Sequence changes in a nanobody modelled against an antibiotic biosynthesis monooxygenase

The target is an antibiotic biosynthesis monooxygenase from Gammaproteobacteria, possibly a single domain of the full protein. The site considered here spans a helical surface, a neighbouring strand and the loop leading into that strand.

Target sequence: MIIVHGIIPIKAAQRDKALDLARVMSEATQTEDGCISYEFYVGLRDPNTLILLQEWENMEALAGHLRTDHMRVFLDELPNVLAGQVMTRRYAVQAEPEPAKETGSPPPIIH

Starting nanobody: QVQLVESGGGLAKPGGSLRLSCVATGTILDAIGVGWYRQAPGKDRELVAEIFAVVFFQYADSVKGRFTISRDDAKNAVYLQMSDLKSEDTAVYYCNIENYDDDEDDDEAEDYWGQGTRVTVSS

The two are predicted to dock like this:
Amino acid sequence: MIIVHGIIPIKAAQRDKALDLARVMSEATQTEDGCISYEFYVGLRDPNTLILLQEWENMEALAGHLRTDHMRVFLDELPNVLAGQVMTRRYAVQAEPEPAKETGSPPPIIH
Amino acid sequence: QVQLVESGGGLAKPGGSLRLSCVATGTILDAIGVGWYRQAPGKDRELVAEIFAVVFFQYADSVKGRFTISRDDAKNAVYLQMSDLKSEDTAVYYCNIENYDDDEDDDEAEDYWGQGTRVTVSS
């Protein structure tokens, strides 16, 4: 599993455009094969900072995402709304298995 | 085939600066990621800085605010500007270009690595 998170500073004057761009990108990306999650968030203390959190099944899925038409459009428009450099972190992680739901001992069978 | 040639390493004093260059023999326009890694003696290689998908930057926490990665696609080059150097920055620095092909051949990325350029920071 690949996790990517990013900090995206946007120009205050272009906030509406940035949010629309983010919404369109999120909607298109969530339909991609291998996309586990893809969401933008707005900062509480600085509403002109977007946080992007992404989870991908593997590097192949992430690489495919980077070559989509919606990514190309996103990358073409993003510089127009950026107030600074996008800072990201990318992690290759093994998702821990969900803890088995404790089935517990069944209630004693009362005959 | 892409070959990478690093240069710009050498000896520096604490607080000094160096600029590393990595020039590719082929185009890097379609590279998924370009970056710099380093390996100190007896340690694993670690990411220093990368540019992923053109506009997404990542830095190791230990170099944030001191190092800046950049690329010049017209020159097929990747740069690492190193400032406020510390003794712990002593390592061999490697340029990396990641060029993943998504035509469904498999999950293998085409990674290209340079031979490395040594940086030594000592008083």

All structures and binding outcomes below are computed predictions rather than measurements. Residues are numbered sequentially along each chain, not by an antibody scheme. Every mutation is in the binder, and each variant is compared with the parent sequence, the best design up to that point. The first parent is the starting nanobody, which cannot be placed on the target with confidence.

1. Variant Q58G+Y59R+Y100A has lower predicted affinity than the parent sequence. It removes an amide and an aromatic ring from CDR2 and another ring from CDR3. Neither design has a reliable placement, so contacts cannot explain the decline.

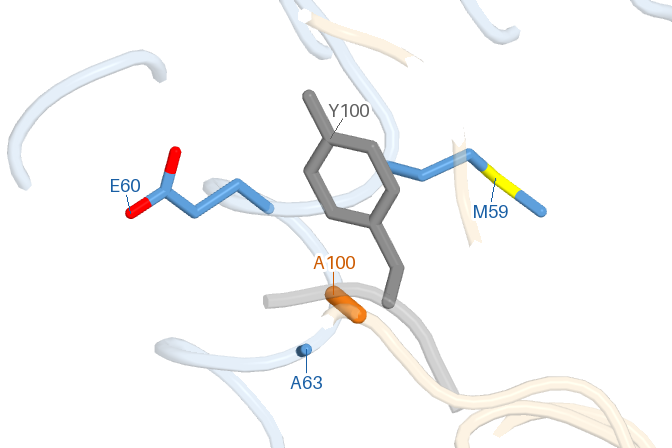
Y100A near target M59, E60 and A63, with the old binder superposed on the new pose; in close-ups the old side chain is gray, the new one orange and target residues blue. Only one of the repeated predictions is pictured each time, with dashes for its possible hydrogen bonds; only those that persist from model to model count as bonds in the text.

2. F52L leaves the modelled hold on the target much tighter. The binder now adopts a well-defined pose, with L52 in CDR2 resting against target R90. The smaller, branched leucine may fit beside the arginine's aliphatic stem where a rigid ring does not. This variant becomes the parent sequence.

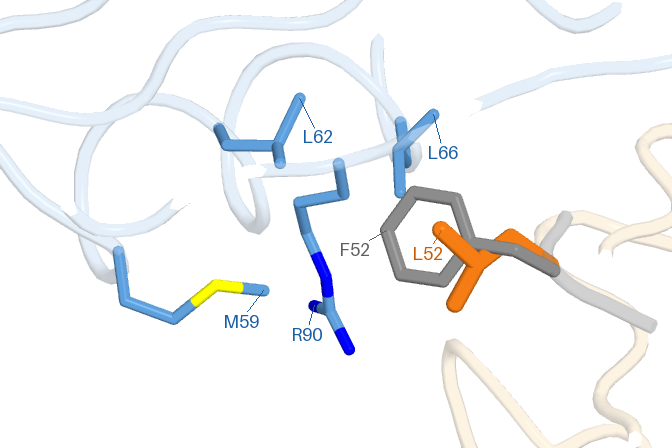
F52L with target M59, L62, L66 and R90.

3. With D101F, the binder is predicted to bind much less avidly. This CDR3 position only grazes target R67 with either side chain, but hydrogen bonds to R67 from binder N99 and the D30 backbone disappear. Exchanging an acid for a bulky ring probably unsettles the polar surroundings of the arginine.

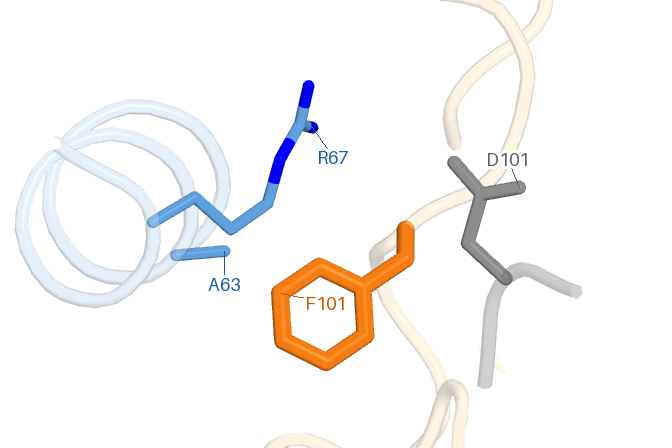
D101F with target A63 and R67.

4. Variant I32V+L52M+N99K shows sharply reduced predicted affinity, and its position on the target becomes uncertain. In the parent, CDR1 residue I32 lies against target A63, L66 and R67, L52 meets R90, and N99 in CDR3 hydrogen-bonds to R67. Valine shortens the first contact, methionine makes the second more flexible, and lysine brings like charge toward R67; any could contribute.

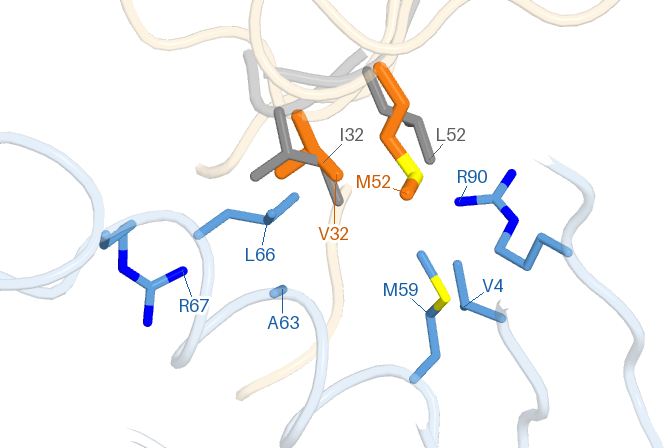
I32V+L52M with target V4, M59, A63, L66, R67 and R90.

5. A53F+F57S+Y59S leaves the computed hold far looser, without a dependable pose. Within the parent's CDR2, F57 covers target Q85 and M87 and pairs its backbone with V86 and T88, while Y59 also leans on M87. Serines surrender that nonpolar surface, and phenylalanine may crowd the spot where A53 just reaches target L66 and L75.

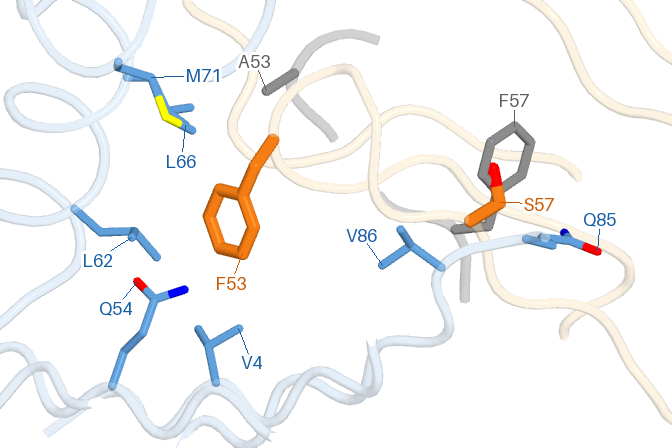
F57S+A53F with target V4, Q54, L62, L66, M71, Q85 and V86.

6. With Q58N, the binder is expected to bind far less avidly and no longer settles in a clear position. Q58 lies along target T88 and R89 and hydrogen-bonds to the R90 backbone. Asparagine keeps the amide but is one methylene shorter, so it may miss that bond while offering nothing in exchange.

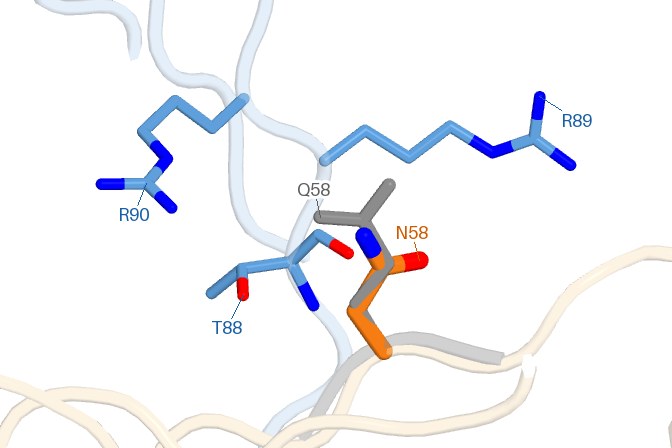
Q58N with target T88, R89 and R90, the variant superposed on the earlier design's pose.

7. Variant I32A+L52K+F57Y has greatly decreased predicted affinity and an unresolved pose. Alanine trims the side chain that meets the target helix at A63, L66 and R67, lysine puts a positive charge beside R90, and tyrosine adds a hydroxyl to the ring over Q85 and M87. Their separate effects are unknown.

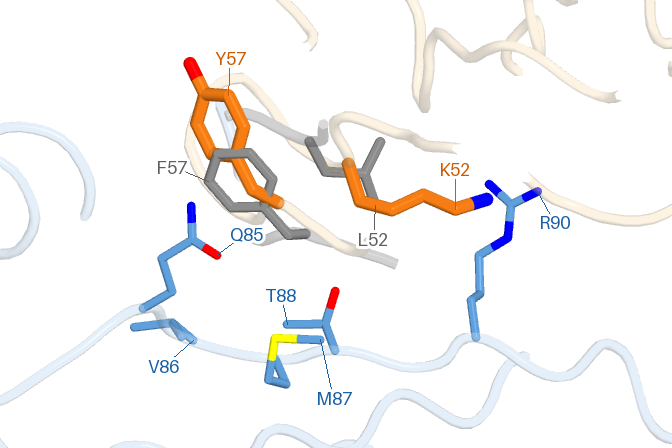
F57Y+L52K with target Q85, V86, M87, T88 and R90.

8. F56M+N99T+Y100G leaves the modelled grip much weaker and the placement unreliable. F56 in CDR2 normally nestles among target M71, L75, V86 and T88, a largely hydrophobic patch that methionine may fill less well. Threonine may also forfeit the N99 bonds to target R67, which Y100 only brushes, and glycine could loosen CDR3.

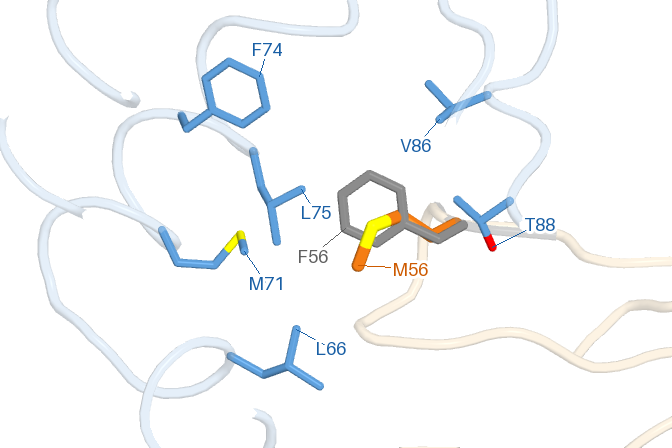
F56M with target L66, M71, F74, L75, V86 and T88.

9. With D30W+F56I+E98W, predicted binding is far less avid, and no trustworthy pose remains. The parent's D30 backbone in CDR1 bonds to target R67, and E98 in CDR3 forms a salt bridge with R90. Tryptophans replace both acids with bulk, while isoleucine lacks the flat ring that F56 sets between helix and strand.

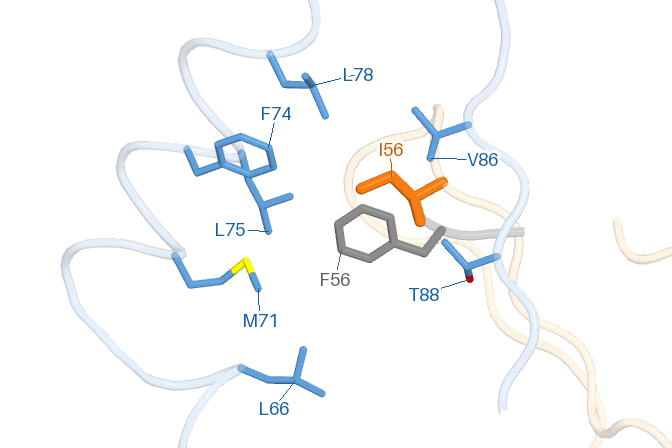
F56I with target L66, M71, F74, L75, L78, V86 and T88.

10. Variant I32D+F56L+F57A falls far below the parent sequence in predicted affinity and cannot be placed reliably. It puts a charge where I32 meets target A63 and L66, and removes the rings that contact M71, L75 and M87. The combined loss of hydrophobic packing is a plausible cause.

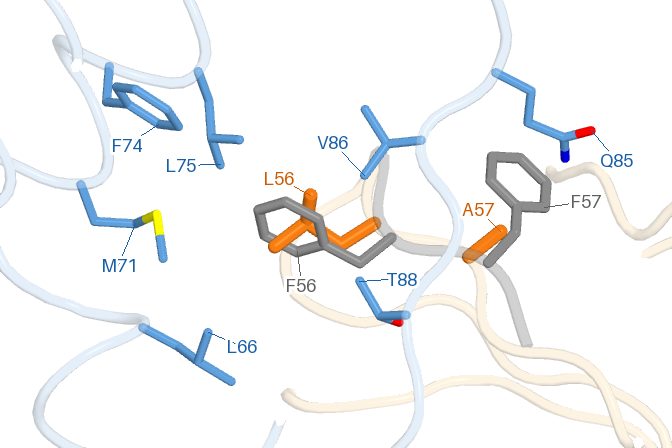
F56L+F57A with target L66, M71, F74, L75, Q85, V86 and T88.

11. E108R leaves the predicted hold much looser. Neither side chain at this CDR3 position keeps a steady contact with the target, although the hydrogen bond from binder N99 to target R67 is lost. Reversing a charge may alter this acidic loop, but the contacts do little to explain so large a drop.

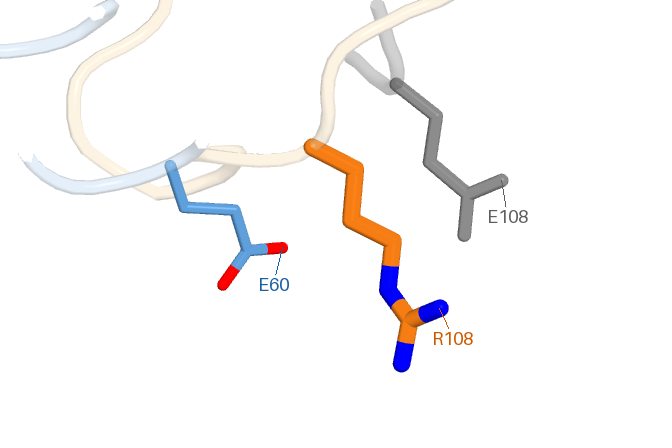
E108R near target E60, with the old binder superposed on the new pose.

12. With L52G+F57I+N99Y, the binder is modelled as binding much less avidly, in no definite orientation. Glycine removes the side chain facing target R90, isoleucine replaces the ring over Q85 and M87, and tyrosine displaces the small amide bonded to R67. No single mutation can be blamed.

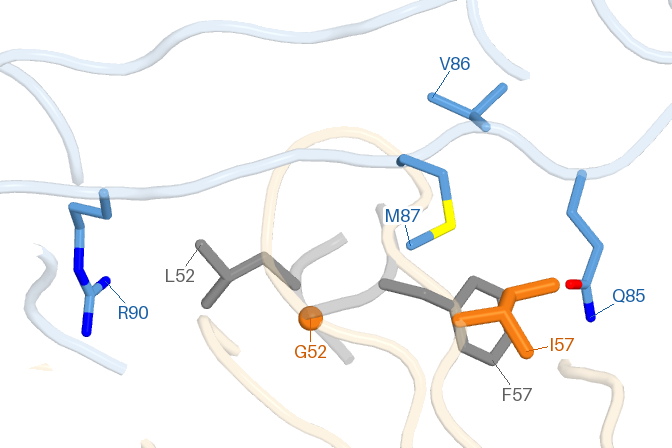
F57I+L52G with target Q85, V86, M87 and R90.

13. Variant I32L+L52Q+F56R has far lower computed affinity and loses its defined pose. Leucine reshapes the contact with the target helix, and glutamine makes the neighbour of R90 polar. Arginine brings a charge to the patch around target M71, L75 and V86, where burial would probably be costly.

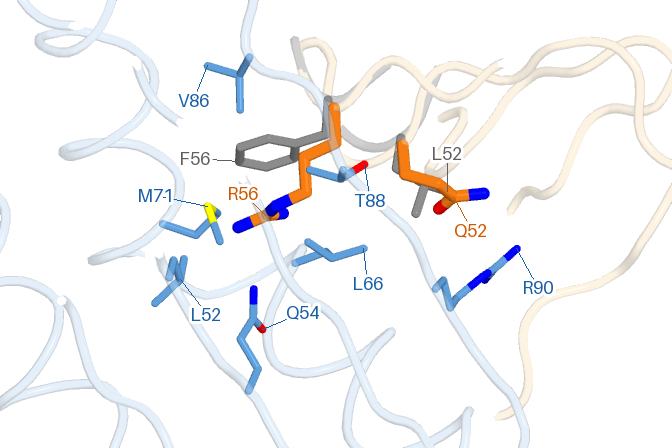
F56R+L52Q with target L52, Q54, L66, M71, V86, T88 and R90, the variant superposed on the earlier design's pose.

14. F57I+Y59E+D101N leaves the expected hold far weaker and the pose in doubt. Both rings flanking target M87 are gone, and the acid at the edge of R67 is neutralized. As with variant 5, the result is consistent with the methionine favoring aromatic neighbours, though it does not isolate that effect.

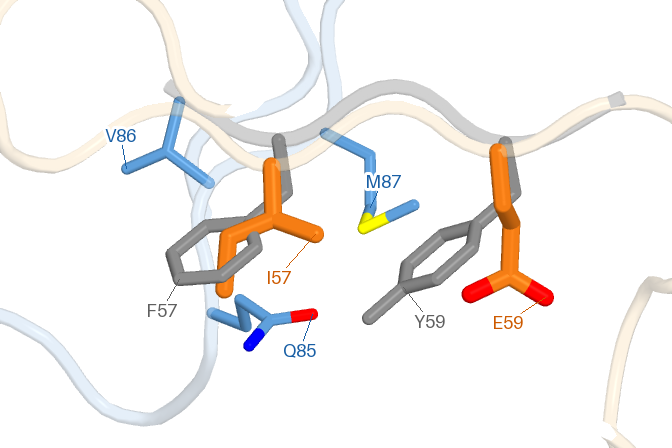
F57I+Y59E with target Q85, V86 and M87, the variant superposed on the earlier design's pose.

15. With V55L+E108R+A109V, the binder is predicted to bind more avidly. In CDR2, V55 only skims target L75, L78 and V86, whereas the longer leucine sits firmly against L75, P79 and V86. In CDR3, V109 gains contact with target M59 and E60 and a backbone hydrogen bond to E60, which R108 lightly touches. Binder Y100 also reaches target G64, while the I32 contact with L66 and hydrogen bonds from D30 and N99 to R67 lapse. Since E108R alone is unfavorable, the added nonpolar packing probably drives the gain. All three mutations pass into the parent sequence.

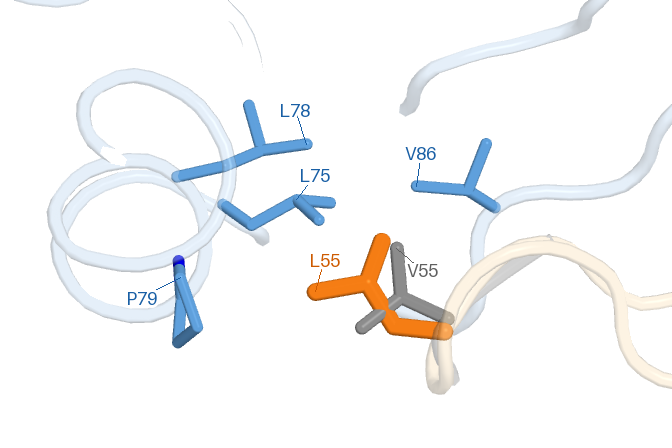
V55L with target L75, L78, P79 and V86.

16. Variant Q58D+E104D+D111N increases predicted affinity over the parent sequence. D58 still lies along target T88 and R89, but trades the hydrogen bond to the R90 backbone for a salt bridge with R89. Binder backbone hydrogen bonds also form from Y59 to R89 and from D30 to R67. Aspartate is about the size of the unfavorable asparagine, suggesting that charge compensates for shorter reach. CDR3 positions 104 and 111 have no lasting target contact before or after, although indirect effects remain possible. All three mutations are retained.

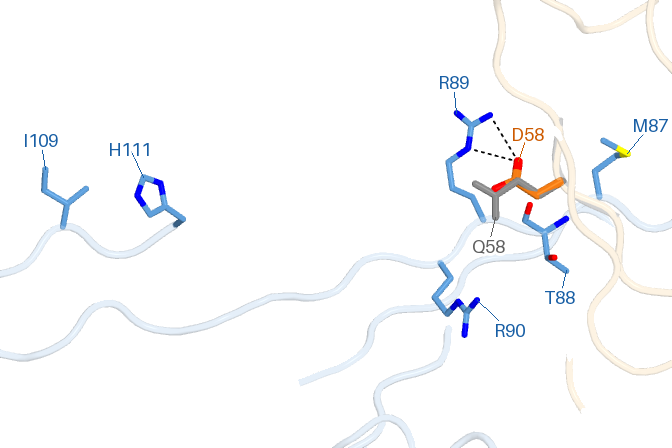
Q58D with target M87, T88, R89, R90, I109 and H111.

17. D30W+E98Y+V109R leaves the modelled hold much looser. W30 loses the backbone bond to target R67, Y98 merely grazes R90 in place of a salt bridge, and R109 disengages from M59 and E60. Binder I32 shifts from target A63 to L66, Y100 gains M59, and L55 loses V86. The new contacts apparently cannot offset the losses.

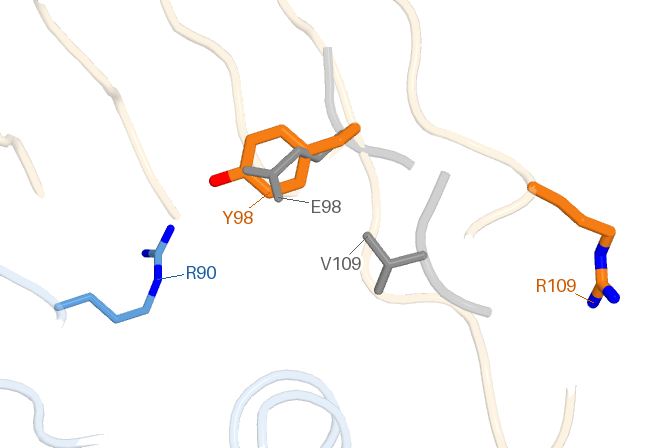
V109R+E98Y with target R90, the old binder superposed on the new pose.

The best design is variant 16, which carries F52L+V55L+Q58D+E104D+E108R+A109V+D111N. It has a confidently modelled interface and is predicted to bind far better than the starting nanobody.

Final sequence: QVQLVESGGGLAKPGGSLRLSCVATGTILDAIGVGWYRQAPGKDRELVAEILAVLFFDYADSVKGRFTISRDDAKNAVYLQMSDLKSEDTAVYYCNIENYDDDDDDDRVENYWGQGTRVTVSS

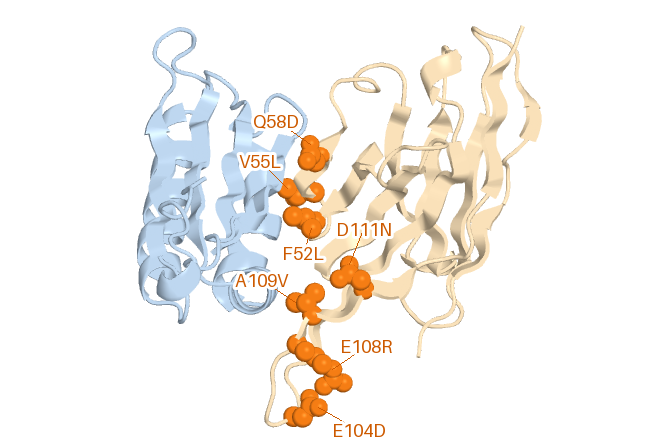
The whole final complex, with the target pale blue, the binder pale orange and side chains that differ from the start as orange spheres.

The predictions favor an interface centred on CDR2, with the backbone of binder residues 57 and 59 bonded along the target's V86 to R89 segment. They favor leucine over phenylalanine at binder position 52, hydrophobic L55 and F56 against target M71, L75, P79 and V86, and aromatic F57 and Y59 around M87. The target's arginines suit acidic partners: binder D58 and framework D61 pair with R89, despite the like charge of nearby binder K64, and E50 and E98 pair with R90. Along the target helix from M59 to R67, binder I32, Y100 and V109 supply packing, supported by backbone hydrogen bonds from D30 and V109.

The predictions disfavor a short neutral amide at binder position 58, phenylalanine at 101, and arginine at 108 on its own. Shrinking the CDR2 aromatics, adding charge to hydrophobic contacts and replacing E98 with a bulky residue also appear best avoided, although that evidence comes only from combined mutations.